The target is a FeoA family protein from Desulfocurvibacter africanus.

Target sequence: MTQAQPLTSFAAGSRVKVVNFDSCNHARCRLCALGLTPGVMLEIDSGGPGPLRIRVRGSSLVLGQGLASQVLASRVE

Starting nanobody, numbered sequentially: QVQLQESGGGLVQAGDSLRLSCAASGRDSDLFFLGWFRQAPGKEREFVAASVLENKYADSVKGRFTISRNNAKNTVYLQMNSLKPEDTAVYYCVALFLFLVNRPITEADIDYWGQGTQVTVSS

Folding the sequences together gives this model.
Amino acid sequence: MTQAQPLTSFAAGSRVKVVNFDSCNHARCRLCALGLTPGVMLEIDSGGPGPLRIRVRGSSLVLGQGLASQVLASRVE
Amino acid sequence: QVQLQESGGGLVQAGDSLRLSCAASGRDSDLFFLGWFRQAPGKEREFVAASVLENKYADSVKGRFTISRNNAKNTVYLQMNSLKPEDTAVYYCVALFLFLVNRPITEADIDYWGQGTQVTVSS
């Protein structure tokens, strides 16, 4: 079983599957409404520190670093 | 909770410049995107600018307003040049967790609102 890690820990180009969330708040509802739910596949587009750009279900979105760190995912290989 | 404190509003003449500041504080405030909305008398709130991956501006202010951010102070600035009477509004600092790359930023995207600062531009 692959260990779930914060979304911010993956390199650009990584394909990952959402596992869970590290917190429950306002932002979680917005993530769910945008389709970022457990089991969903996404690709990490940006590297480096700061905001995280991802691609999910054909759409590109940008998460603040704090929110991105609350999304737990595992690498798909 | 995130708290947003605006400052720098006031009364100016058409053609003048003004700089608004917004300091963000609270849990995880340094990790949000920051921006500005405004509400002119009798109108809906409208997007002005946001400091995101690429700074975004409403068409009505492009070339005249510049948004910038000081991450060390967790503060966003709105430099407003060549002000017009139609820029008269209450300017709100706003914070958001995320945005969709190919869509305009709307009120629905905003997670926290400041109390607003009045900018009045006389002719």
């Amino acid at each position: 079983m692959t260990q779930a890690q914060p979304l911010t820990s993956f390199a650009a180009g990584s394909r990952v599957k959402v596992v869970n969330f590290d917190s429950c708040n306002h932002a979680r509802c917005r993530l769910c409404a945008l389709g970022l739910t457990p089991g969903v596949m996404l690709e990490i587009d940006s590297g480096g520190p700061g905001p995280l750009r991802i691609r999910v279900r054909g759409s590109s979105l940008v998460l603040g670093q704090g929110l991105a760190s609350q999304v737990l995912a595992s690498r798909v290989e | 909770q995130v708290q947003l404190q605006e400052s720098g509003g006031g009364l100016v003449q058409a053609g003048d410049s003004l700089r608004l500041s917004c300091a963000a504080s609270g849990r995880d405030s340094d990790l949000f995107f920051l921006g500005w909305f405004r509400q002119a008398p009798g109108k809906e709130r409208e997007f002005v600018a946001a400091s995101v991956l690429e700074n975004k501006y409403a068409d009505s202010v492009k070339g005249r307003f510049t948004i910038s951010r000081n991450n060390a102070k967790n503060t966003v600035y709105l430099q407003m040049n060549s002000l017009k009477p139609e820029d008269t509004a209450v300017y709100y600092c706003v914070a958001l967790f995320l945005f969709l790359v190919n869509r305009p930023i709307t009120e629905a995207d905003i997670d926290y609102w400041g109390q607003g600062t009045q900018v009045t531009v006389s002719s």

All structures and binding outcomes here are computer predictions, not measurements.

## Trial 1: Phe33Leu/Phe97Met

The swaps replaced the binder's Phe33 in CDR1 and Phe97 in CDR3, whose contacts were unknown because the starting nanobody could not be placed reliably on the target. Relative to the start, the variant was predicted to bind worse. Placement stayed uncertain, and neither swap could be blamed individually. The start remained the working design.

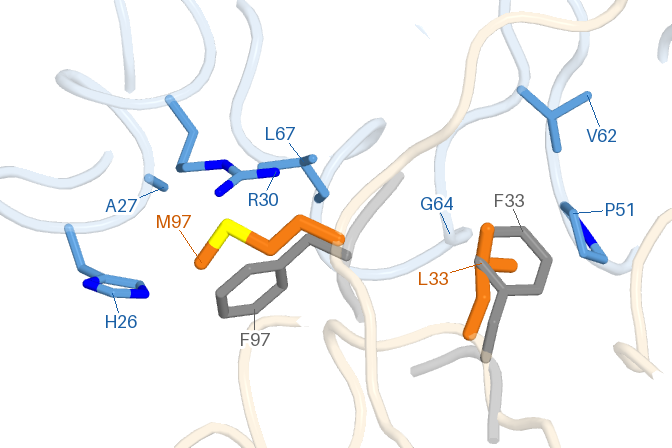
Phe33Leu/Phe97Met near target His26, Val62 and Leu67, with old side chains gray, new ones orange and target residues blue. Only one of the repeated predictions is pictured each time, with dashes for its possible hydrogen bonds; the text goes by what most predictions agree on, which may be fewer bonds.

## Trial 2: Leu31Ser/Ile110Tyr

Leu31 in the binder's CDR1 and Ile110 in its CDR3 likewise had no established contacts. With both swaps in place, the binder roughly matched the working design in predicted binding. Its position was still unresolved, and the pair was dropped.

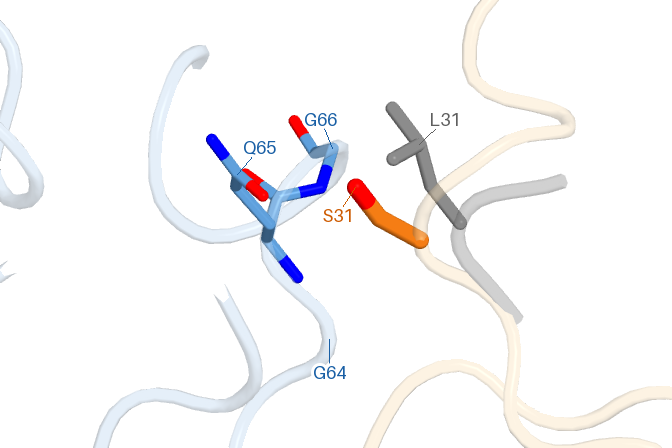
Leu31Ser beside target Gly64, Gln65 and Gly66.

## Trial 3: Leu31Asp

The binder's Leu31, still without known partners, became aspartate. The computed verdict was beneficial, and this became the working design. The complex now had a credible arrangement, with Asp31 hydrogen-bonded to the backbone of target Gly66. A carboxylate can accept bonds from exposed amides where a helix begins, which leucine cannot do and serine may do less effectively.

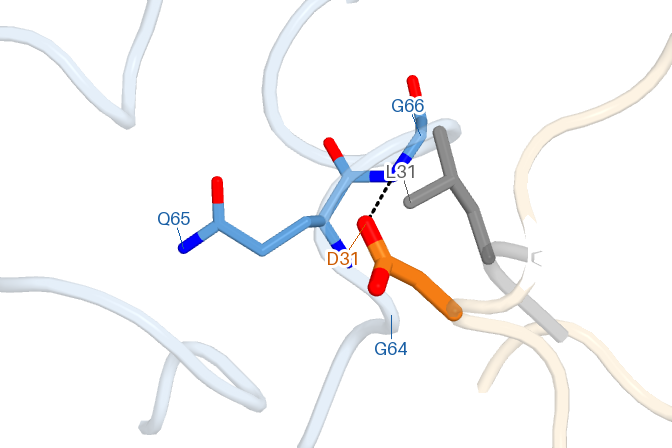
Leu31Asp beside target Gly64, Gln65 and Gly66.

## Trial 4: Phe97Gln

The binder's Phe97 lay against target His26 and Leu67 and shared a backbone hydrogen bond with Gly64. The prediction was that glutamine left binding about unchanged, and it was not kept. Gln97 preserved the Gly64 and Leu67 contacts but lost His26, while binder Leu98 lost a backbone hydrogen bond to target Arg30. The ring appeared dispensable.

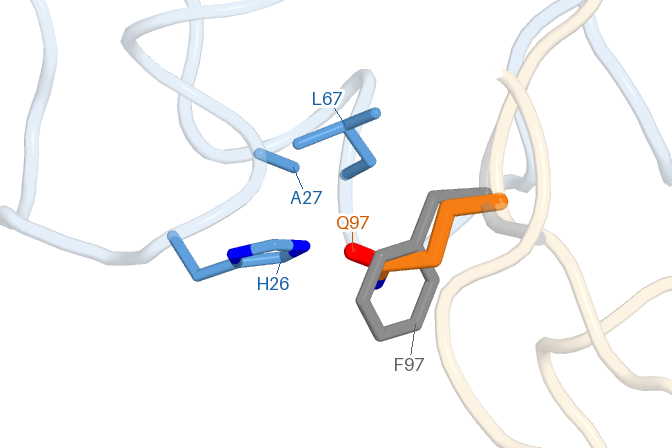
Phe97Gln with target His26, Ala27 and Leu67.

## Trial 5: Asp111Ile

Asp111, in the binder's CDR3, touched and hydrogen-bonded to target His26 and formed a salt bridge with Arg30. Relative to the working design, Asp111Ile was predicted to bind far worse and was rejected. The model could no longer place the binder reliably. Isoleucine can make neither polar interaction, and in this background nothing seemed to compensate.

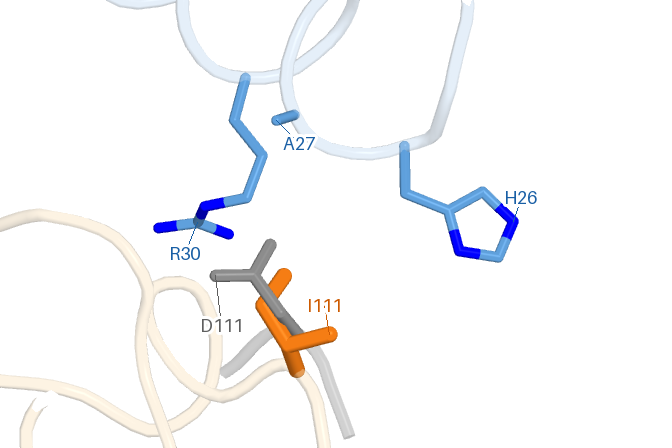
Asp111Ile with target His26, Ala27 and Arg30.

## Trial 6: Asp111Gln

The same aspartate, partner to target His26 and Arg30, became a neutral amide. With Asp111Gln in place, the binder was predicted to underperform the working design, so aspartate stayed. Placement was again uncertain. Glutamine can still hydrogen-bond, which suggested that this version of the loop relied on aspartate's charge or shorter reach.

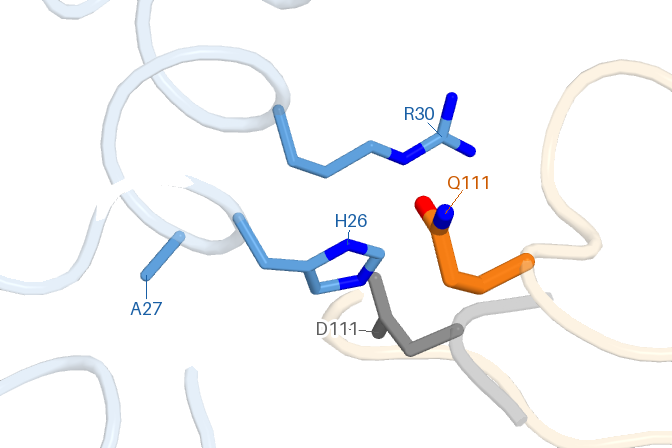
Asp111Gln with target His26, Ala27 and Arg30.

## Trial 7: Phe99Tyr

Phe99, in the binder's CDR3, rested on target Val62 and paired with that strand residue through a backbone hydrogen bond. The modelled effect of tyrosine was beneficial, and it joined the working design. Tyr99 made the same contacts, so they did not explain the gain. Its hydroxyl may simply suit a partly exposed site.

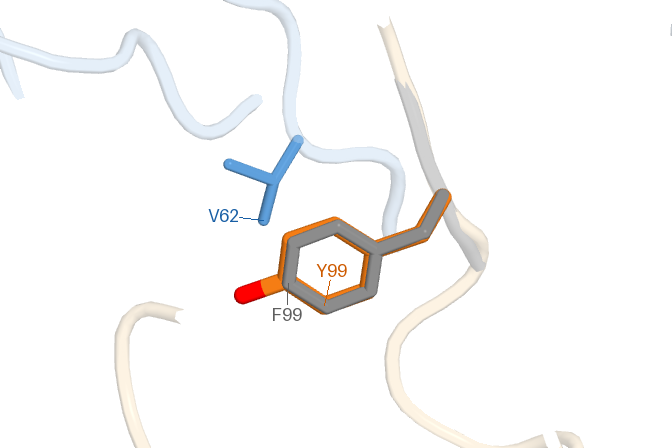
Phe99Tyr against target Val62.

## Trial 8: Tyr99Met

The binder's Tyr99, with its ring and backbone on target Val62, became methionine. The prediction was that this greatly weakened binding, and tyrosine stayed. No dependable binding mode emerged. A flexible side chain was probably a poor substitute for a flat ring over the strand.

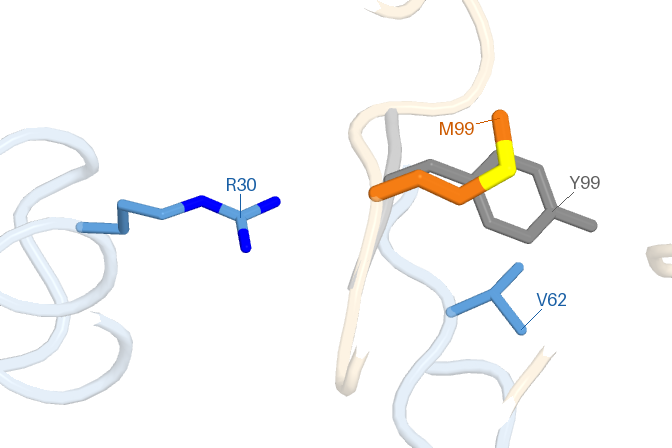
Tyr99Met with target Arg30 and Val62.

## Trial 9: Leu98Val

Leu98, in the binder's CDR3, touched target Arg30, Leu61, Leu63 and Leu67, and its backbone hydrogen-bonded to Arg30. Relative to the working design, Leu98Val was expected to bind about the same and was set aside. Valine gave up Arg30 but added Leu34 to the other three leucines, apparently an even trade within this hydrophobic patch.

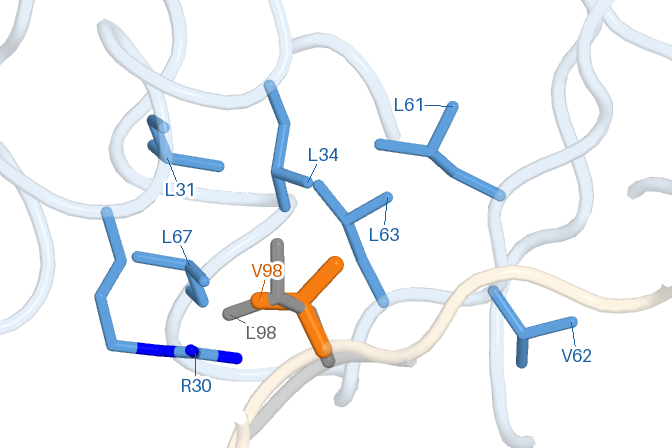
Leu98Val among target Arg30, Leu34, Leu61, Leu63 and Leu67.

## Trial 10: Ala108Thr

Ala108, in the binder's CDR3, only grazed target Arg30. With threonine in place, the binder roughly matched the working design in the predictions, and alanine stayed. Thr108 was equally peripheral, which probably explained the indifference, although binder Asp111 picked up a hydrogen bond to target His26.

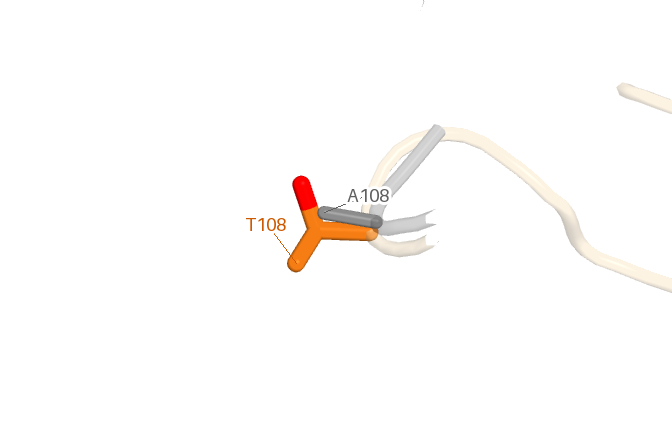
Ala108Thr, with no target residue close enough to draw.

## Trial 11: Phe97Gln/Asp111Ile

Two earlier swaps were combined. In the working design, Phe97 touched target Leu67 and bonded to the Gly64 backbone, while Asp111 formed its salt bridge with target Arg30. The computed verdict was beneficial, and both were carried forward.

Gln97 retained the Gly64 and Leu67 contacts, while Ile111 merely brushed His26. The salt bridge disappeared, as did hydrogen bonds from binder Asp30 and Asp31 to the backbone of target Gln65 and Gly66. These losses could not explain a gain. Neither swap had helped alone, though those trials preceded Tyr99, so the two positions probably depended on each other.

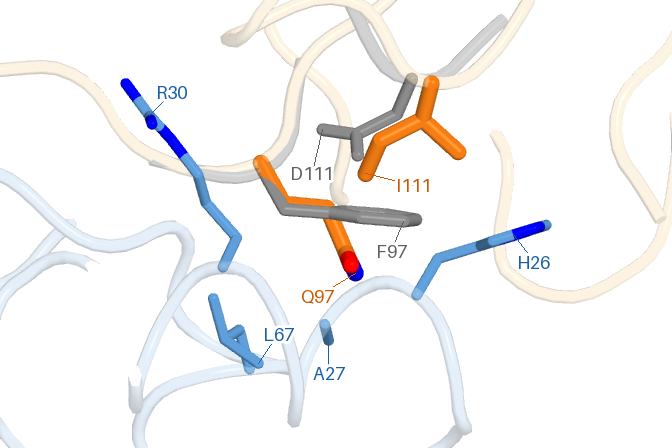
Phe97Gln/Asp111Ile with target His26, Ala27, Arg30 and Leu67.

## Trial 12: Leu100Val

Leu100, in the binder's CDR3, lay against target Leu34 and Leu61. The prediction was that valine left binding essentially unchanged, and it was not adopted. Val100 reached only Leu34, suggesting that this position could spare the Leu61 contact.

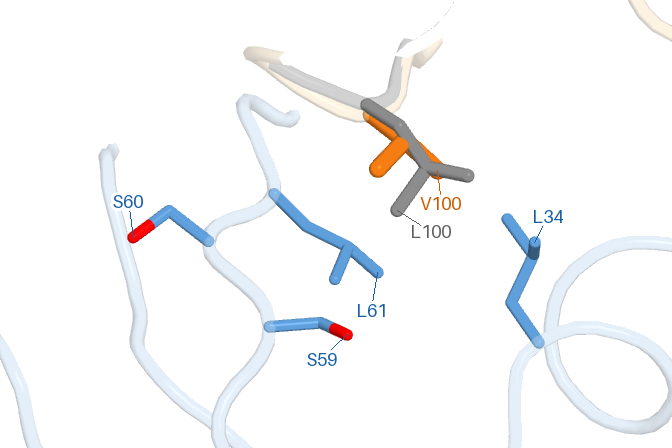
Leu100Val with target Leu34, Ser59, Ser60 and Leu61.

## Trial 13: Tyr99Val

The binder's Tyr99 still covered target Val62 and bonded to its backbone. Relative to the working design, Tyr99Val was predicted to bind far worse and was discarded. The backbone bond survived, but the side-chain contact did not. New contacts from binder Val52 to target Val62 and binder Ile111 to target Arg30 did not compensate. Together with methionine, this pointed to a need for an aromatic ring.

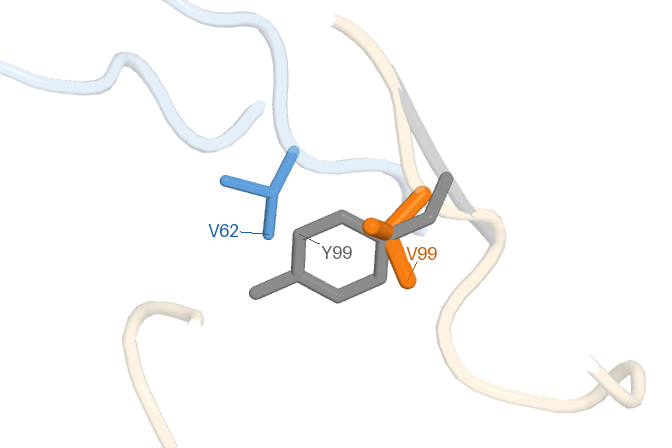
Tyr99Val against target Val62.

## Trial 14: Leu98Ile

The binder's Leu98 now sat among target Arg30, Leu34, Leu63 and Leu67. With isoleucine in place, the binder was predicted to perform about as well as the working design, which stood. Ile98 kept those partners, and both it and binder Val101 gained contact with target Leu61. The patch seemed to accept either isomer, and extra contacts brought no evident benefit.

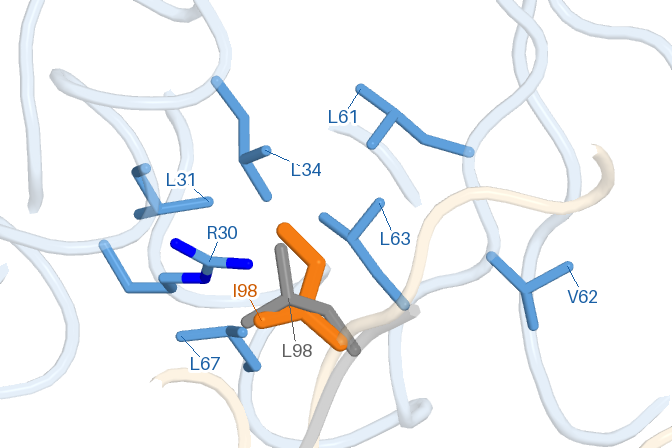
Leu98Ile among target Arg30, Leu34, Leu61, Leu63 and Leu67.

## Trial 15: Leu98Glu

This swap put a negative charge at the binder's Leu98, which touched target Arg30, Leu34, Leu63 and Leu67. The modelled effect was severely detrimental, so it was rejected. Glu98 formed a salt bridge with Arg30, but binder Asp109 lost its own, and binder Ile111 came against that arginine. The glutamate still lay among the leucines, so it probably paid to bury a charge while only replacing an existing ion pair.

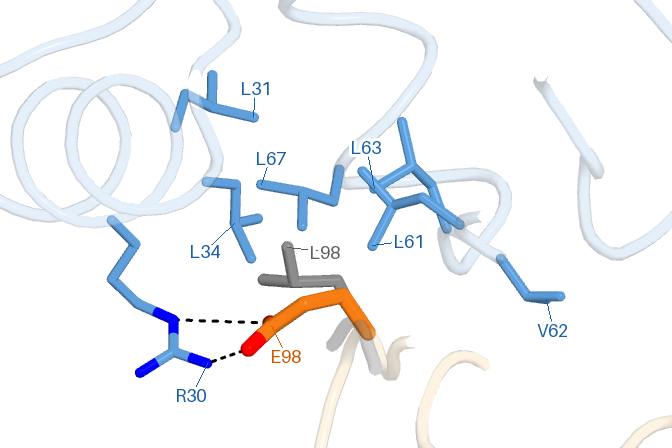
Leu98Glu among target Arg30, Leu34, Leu63 and Leu67.

## Trial 16: Gln97Phe

The binder's Gln97, touching target Leu67 and bonded to the Gly64 backbone, reverted to phenylalanine while Ile111 remained. The prediction was that this sharply weakened binding, and glutamine stayed. The binder again lacked a reliable placement. As in trial 5, Phe97 and Ile111 went badly together, which supported the idea that Ile111 depended on Gln97.

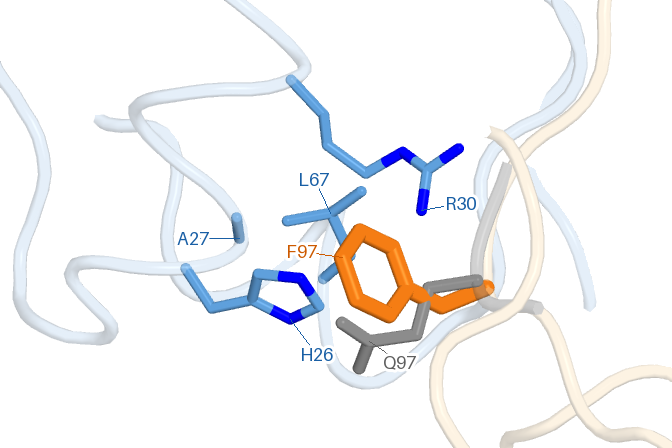
Gln97Phe with target His26, Ala27, Arg30 and Leu67.

## Trial 17: Gln97Leu

The same glutamine, in contact with target Gly64 and Leu67, became leucine. Relative to the working design, Gln97Leu was expected to bind far worse and was dropped. Leu97 kept both contacts, so they did not account for the decline. Alongside Ile111, this position may need a polar or slimmer side chain than leucine or phenylalanine offers.

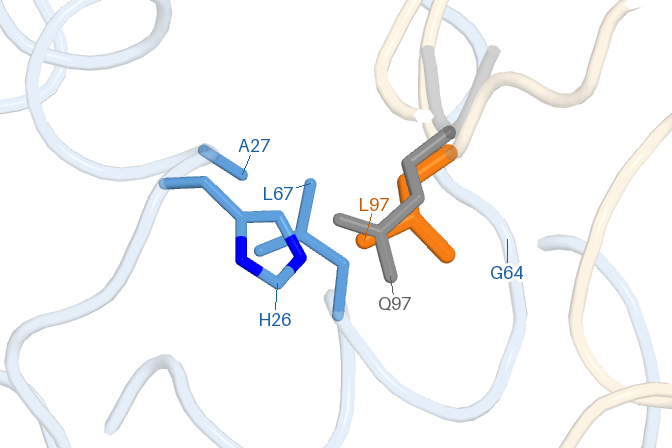
Gln97Leu with target His26, Ala27, Gly64 and Leu67.

## Trial 18: Leu98Val

This swap was repeated with Gln97 and Ile111 present, where the binder's Leu98 touched target Arg30, Leu34, Leu63 and Leu67. With valine in place, the binder was predicted to outperform the working design, and replaced it. Val98 kept all those partners and added target Leu31. The swap had been neutral in trial 9, so the altered loop may have let a smaller side chain seat more closely.

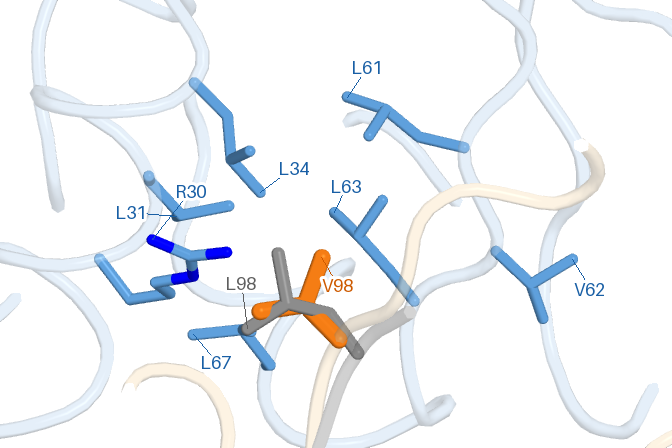
Leu98Val among target Arg30, Leu31, Leu34, Leu63 and Leu67.

## Trial 19: Val52Leu

Val52, in the binder's CDR2, had no consistent contact with the target. The computed verdict on leucine was beneficial, and it was kept. Leu52 had no consistent contact either, but binder Asp31 now lay against target Gly64 and Gly66 and hydrogen-bonded to the Leu67 backbone. The effect was probably indirect, perhaps through repositioning CDR1.

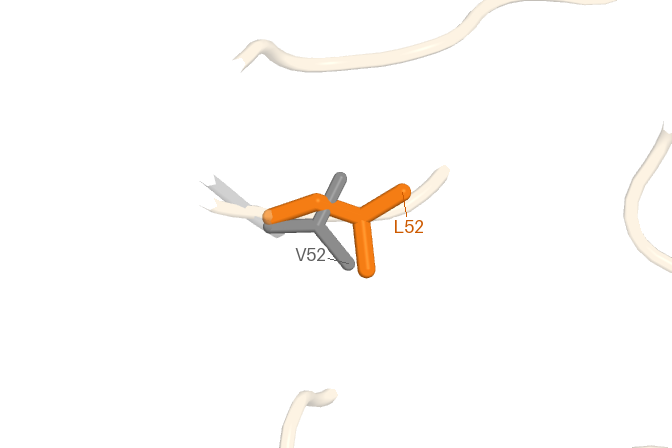
Val52Leu, with no target residue close enough to draw.

## What the target wants

The best design carried Leu31Asp/Val52Leu/Phe97Gln/Leu98Val/Phe99Tyr/Asp111Ile. It had a confidently modelled interface and was predicted to bind far better than the start.

Final sequence: QVQLQESGGGLVQAGDSLRLSCAASGRDSDDFFLGWFRQAPGKEREFVAASLLENKYADSVKGRFTISRNNAKNTVYLQMNSLKPEDTAVYYCVALQVYLVNRPITEADIIYWGQGTQVTVSS

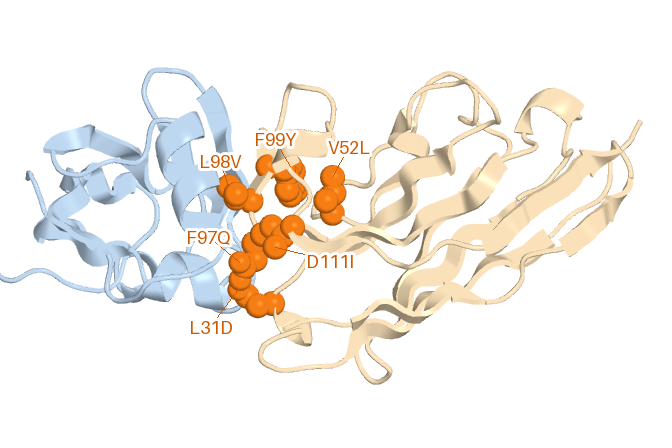
The final complex, with the target pale blue, the binder pale orange and side chains that differ from the start as orange spheres.

The predictions favored a CDR3 running along the target's strand, with backbone hydrogen bonds from binder residues 97, 99 and 101 to target Gly64, Val62 and Ser60. They favored a small aliphatic residue at binder position 98, best valine, against target Leu31, Leu34, Leu63 and Leu67, and an aromatic at 99, best tyrosine, over target Val62. Leucine or valine served at 100.

Around that core, the predictions favored binder Asp31 against the backbone of target Gln65, Gly66 and Leu67, Gln97 together with Ile111 near target His26 and Ala27, and Leu52 as indirect support. Binder Phe33 and Leu53 covered target Pro51 and Val62, and binder Asp109 paired with target Arg30, though none of these three was varied alone.

The predictions disfavored a negative charge at binder position 98, loss of the ring at 99, phenylalanine or leucine at 97 alongside Ile111, and replacing Asp111 while Phe97 remained.